A leucine on a loop stands out in this site, beside a set of strands that carry both hydrophobic and acidic side chains. The target is an IrrE N-terminal-like domain-containing protein from Oscillospiraceae, and the binder is a 77-residue minibinder. All structures and binding outcomes here are computed, not measured.

Target sequence: MERFKSAADALVERFHTADPFALCGFLDVELLELPLPARIRGFYASPLGVPIVYLNSGLSDPKERAAVCAHELGHALLHTGYNSFFLKQSTDFVTARYEREADLFAGFLLLDRQTLADCRANGWTVEQVSRYTALPPRVVEQCLRERGPV

Starting design: MTKEQREELLRDIDEMKLASPEDVQRLIDALENAPYGKDPAIKELVDWLKSIAPAVNPSVENTLKRFIKKYLRMLGQ

Binder helices 3 and 4 cover that leucine, target L48, and the neighboring strands. Every substitution is in the binder.

## Trial 1

Problem: Relative to the starting design, is V60D predicted to bind more tightly or more loosely?

Solution: Neither, so the starting design stays. Aspartate rests against target L32 as valine does, and binder T63 gains a hydrogen bond to the target's L31 backbone.

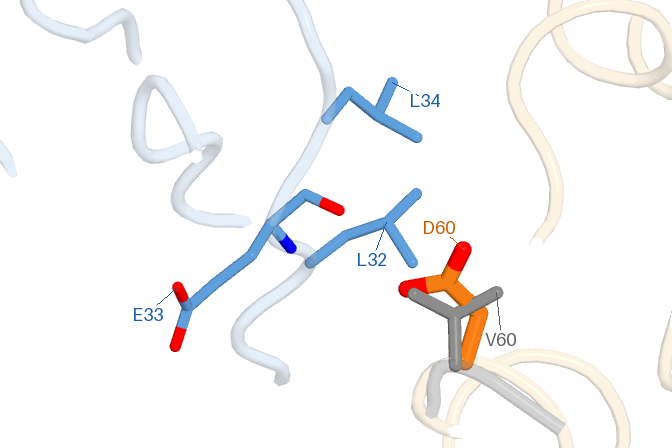
V60D near target L32, E33 and L34, with the old side chain gray, the new one orange and target residues blue. Dashes in these pictures mark polar contacts in a single prediction; the description keeps to bonds found in a majority of the models.

## Trial 2

Problem: Following E44Y/L45F/R66N, how does predicted binding compare with the best design so far?

Solution: It is worse. Beforehand, binder E44 grazes target L48, L45 packs against it, and R66 forms a salt bridge with target E30. The variant cannot be placed reliably, and no single substitution can be blamed.

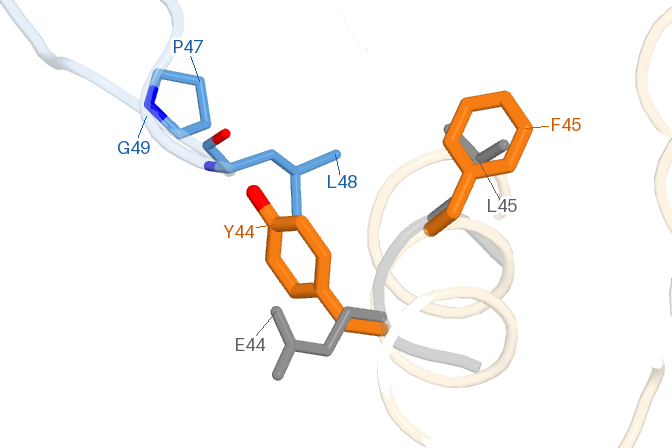
E44Y/L45F laid onto the earlier pose, near target P47, L48 and G49.

## Trial 3

Problem: Does R66K reduce predicted affinity?

Solution: Yes, and the pose becomes uncertain. Lysine keeps the charge, so the salt bridge to target E30 may depend on arginine's longer reach and forked tip.

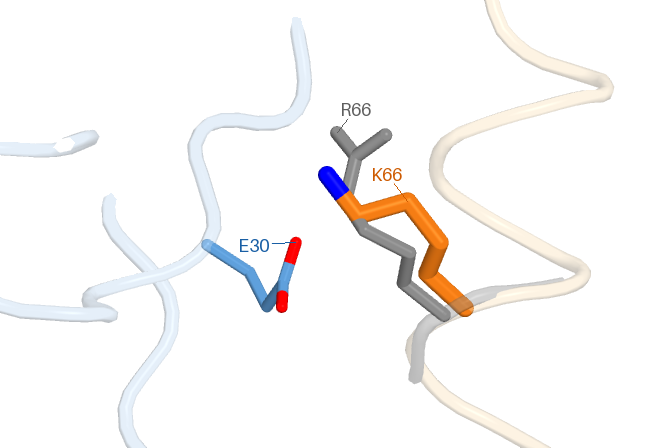
R66K beside target E30.

## Trial 4

Problem: Is V60Y modelled as a tighter or a looser binder?

Solution: Looser, with no dependable pose. Valine sits against target L32, where a large ring may not fit, although the small aspartate does.

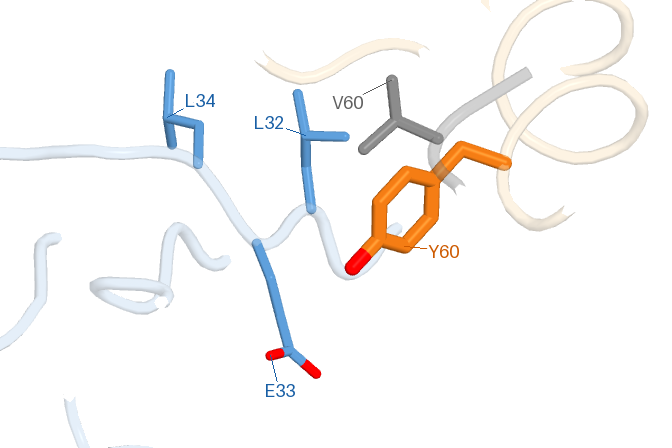
V60Y near target L32, E33 and L34.

## Trial 5

Problem: Following E44R, how does computed binding compare?

Solution: It is far better, and E44R is carried forward. Both side chains only brush target L48 from helix 3, so contacts do not explain the gain. Reversing the charge may suit a site with several acidic residues.

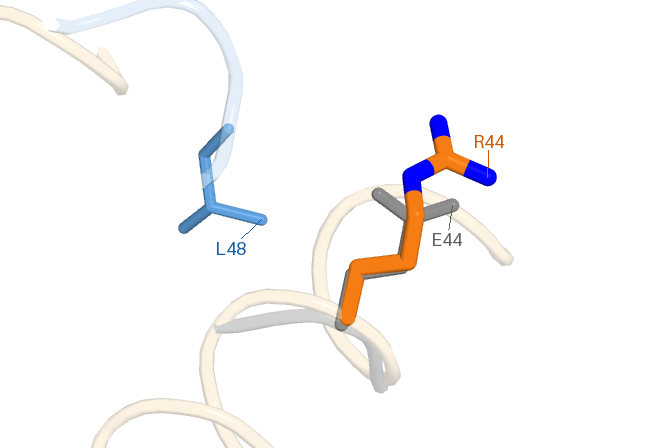
E44R beside target L48.

## Trial 6

Problem: Does D14A/K17P/A55M reduce predicted affinity?

Solution: No, it raises it, and all three are kept. Binder positions 14 (helix 1) and 17 (a loop) make no lasting target contact before or after. On helix 3, M55 reaches target L34 and P35, where alanine meets only L34, while binder W48 loses target L48. This trial alone cannot divide the credit.

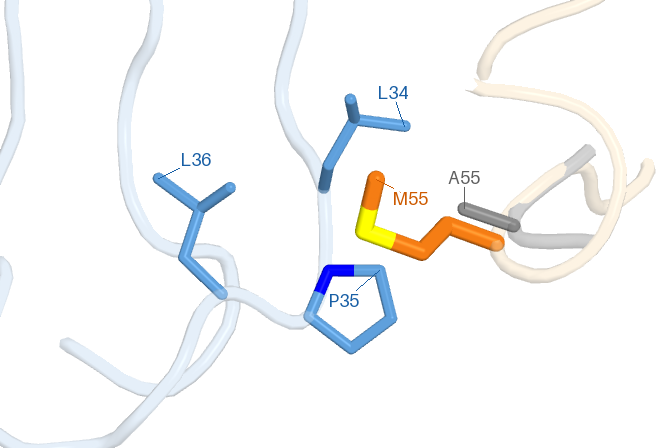
A55M near target L34, P35 and L36.

## Trial 7

Problem: Relative to the best design so far, is L45E/Y71H/M74L expected to bind more tightly or more loosely?

Solution: Far more loosely, without a reliable pose. Beforehand, binder L45 and Y71 pack against target L48, and M74 against target G49. Polar replacements around a leucine are a plausible cause, but the three effects are not separated.

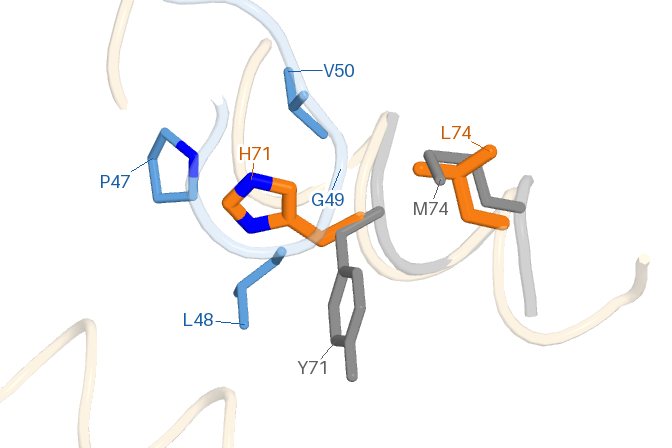
Y71H/M74L laid onto the earlier pose, near target P47 to V50.

## Trial 8

Problem: Following M55A, how does predicted binding compare?

Solution: It is worse. Alanine keeps target L34 but loses P35, which suggests that methionine's reach helps in this design.

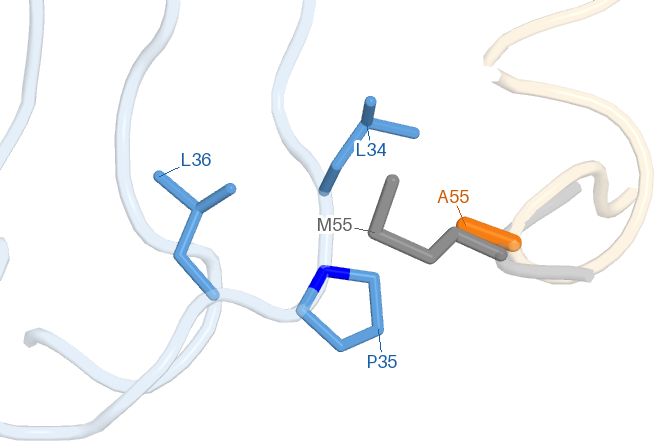
M55A near target L34, P35 and L36.

## Trial 9

Problem: Does M55A/V60I/M74K reduce modelled affinity?

Solution: Yes. Alanine only skims target L34 and P35, which methionine covers. Binder I60 keeps valine's contact with target L32, and K74 trades packing against target G49 for a hydrogen bond to its backbone. M55A alone already costs something, so the other effects are unclear.

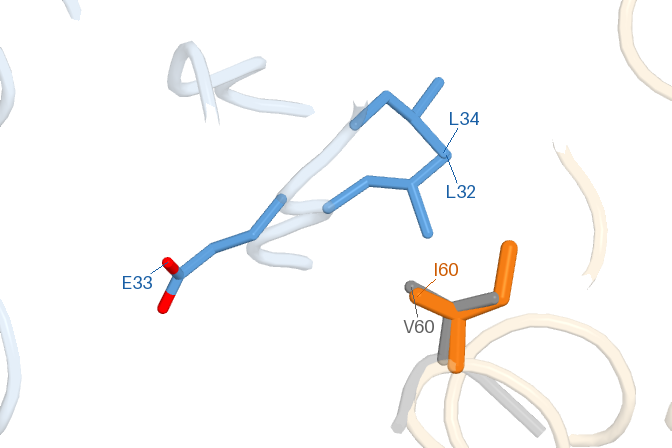
V60I near target L32, E33 and L34.

## Trial 10

Problem: Is Y71E predicted to be a tighter or a looser binder?

Solution: Far looser, and no trustworthy pose emerges. The tyrosine on helix 4 lies against target L48, and a charged glutamate probably makes a poor cover for that hydrophobic side chain.

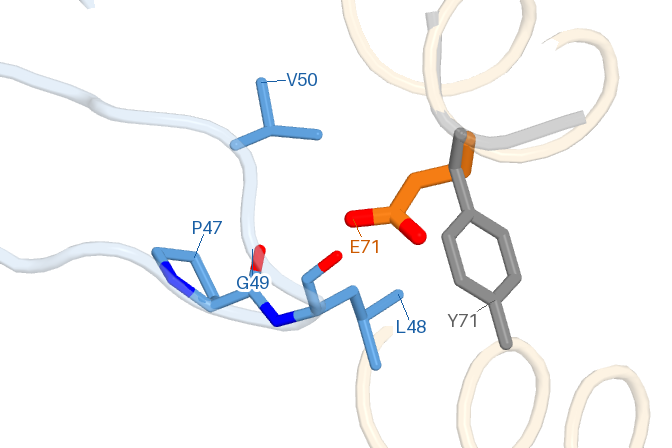
Y71E laid onto the earlier pose, near target P47 to V50.

## Trial 11

Problem: Following F67W, how does computed binding compare?

Solution: It is far worse. Tryptophan keeps phenylalanine's contacts with target P47, L48, V50 and I52, adding E30 and a hydrogen bond to the V50 backbone. Binder R44, V60 and Y71 also gain contacts, while M74 loses target G49. The contacts do not explain the drop, though the larger ring may crowd the interface.

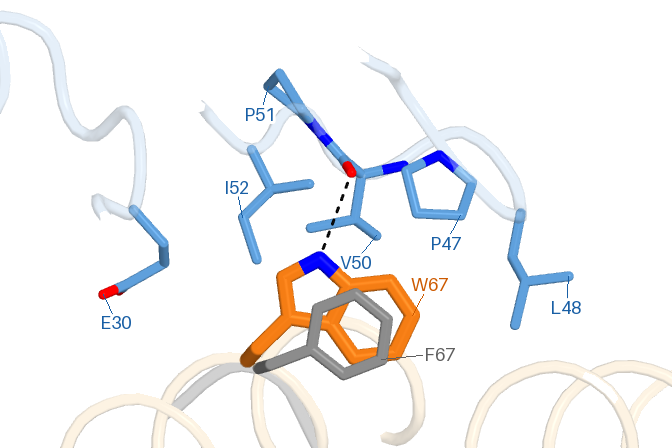
F67W among target E30, P47, L48, V50 and I52.

## Trial 12

Problem: Does L45I reduce predicted affinity?

Solution: Yes. Both isomers touch target L48. Binder W48, M55 and V60 gain contacts, but M74 again leaves target G49. Branching nearer the backbone may shift how helix 3 sits.

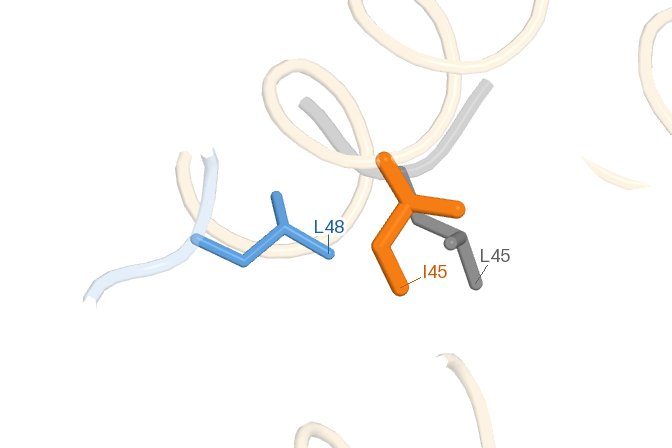
L45I beside target L48.

## Trial 13

Problem: Is F67I modelled as a tighter or a looser binder?

Solution: Tighter, and F67I is carried forward. Isoleucine gives up target P47, L48 and V50, keeps target I52 and adds E30. Binder L45 loses target L48, but binder W48 gains target L48 and I52, and the binder's own I52 meets target L34. A smaller side chain here may let helix 3 settle against the strands.

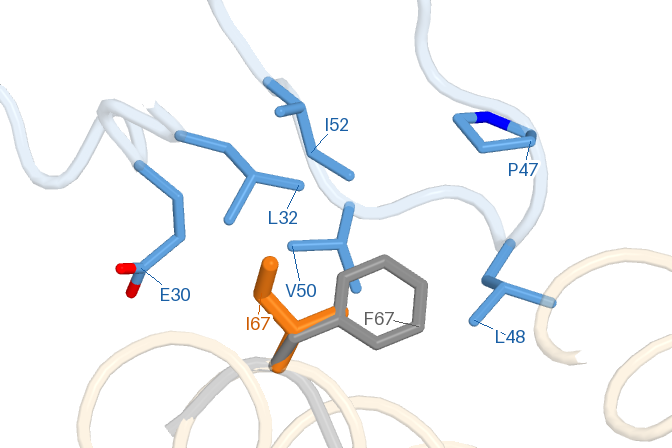
F67I among target E30, L32, P47, L48, V50 and I52.

## Trial 14

Problem: Following M55R, how does predicted binding compare with the best design so far?

Solution: It is comparable, so methionine stays. Methionine now touches target L34, P35 and L36. Arginine loses L36 but hydrogen-bonds to the P35 backbone, perhaps an even trade.

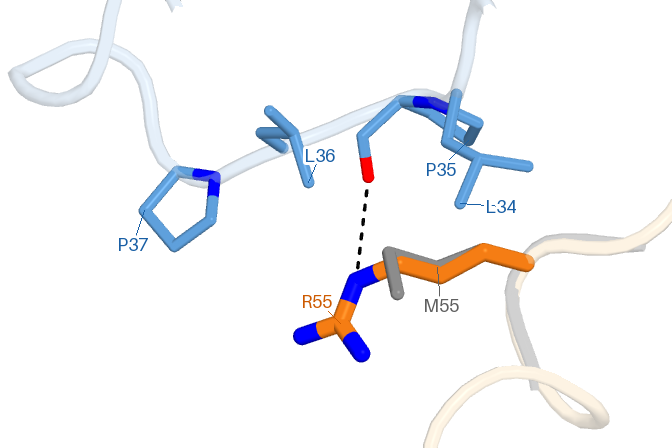
M55R near target L34 to P37.

## Trial 15

Problem: Does M55V reduce computed affinity?

Solution: No, it leaves it about the same, and valine is not adopted. It keeps target L34 and P35 and loses L36, suggesting that this last contact adds little.

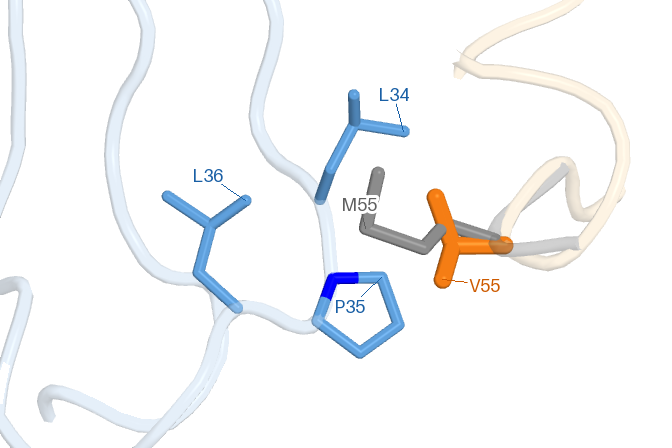
M55V near target L34, P35 and L36.

## Trial 16

Problem: With binder I67 in place, is M55A expected to bind more tightly or more loosely?

Solution: Neither, and methionine stays. Alanine loses target L36 but, unlike in trial 8, holds both L34 and P35. That may be why length no longer matters much.

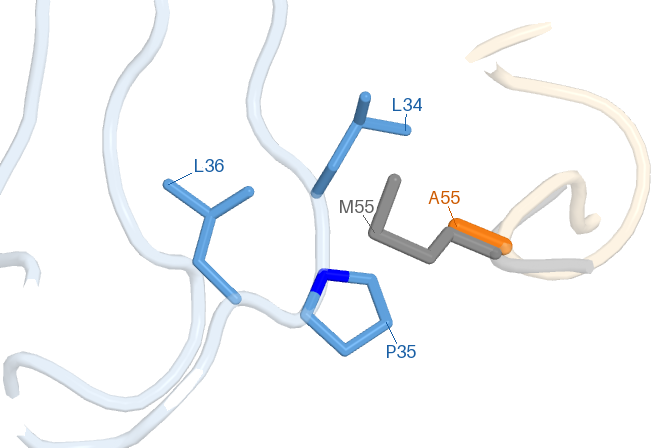
M55A near target L34, P35 and L36.

## Trial 17

Problem: Following S59N, how does predicted binding compare?

Solution: It is comparable, so serine stays. Neither side chain at this helix 4 position touches the target consistently.

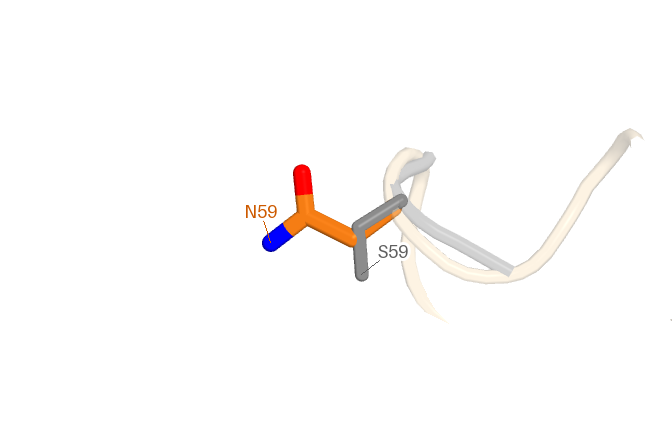
S59N, with no target residue close enough to draw.

## What this target wants

The best design overall comes from trial 13. It carries D14A/K17P/E44R/A55M/F67I and is predicted to bind far better than the start, with a confidently modelled interface.

Final design: MTKEQREELLRDIAEMPLASPEDVQRLIDALENAPYGKDPAIKRLVDWLKSIAPMVNPSVENTLKRIIKKYLRMLGQ

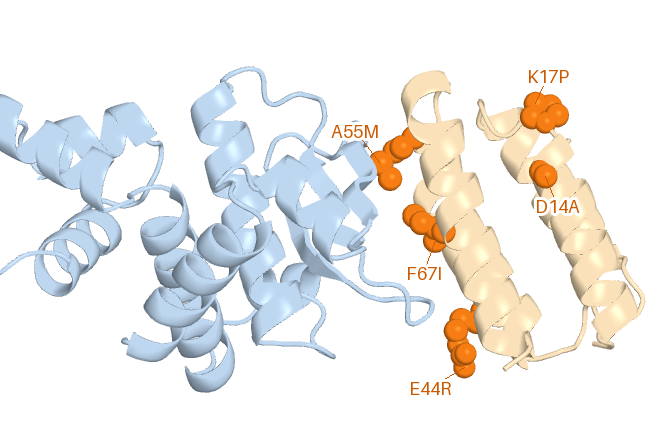
The final complex, with the target pale blue, the binder pale orange and side chains that differ from the start as orange spheres.

The predictions favor hydrophobic cover for the target's L48 loop. Binder Y71 and W48 lie against L48, with W48 also hydrogen-bonding to target Y54, and binder M74 rests on target G49. Over the strands, binder V60, T63 and L64 meet target L32, while at binder position 67 isoleucine does better than either aromatic ring tried. Binder position 55 appears to need contact with both target L34 and P35, which methionine, arginine, valine and alanine all provide once I67 is present.

The predictions also favor positive charge. Binder R66 pairs with target E30, binder K70 pairs with target D28 and E30, and arginine at binder position 44 helps greatly despite little direct contact. They argue most strongly against glutamate at binder position 71 and tryptophan at 67, and also against tyrosine at 60 and the seemingly mild R66K and L45I.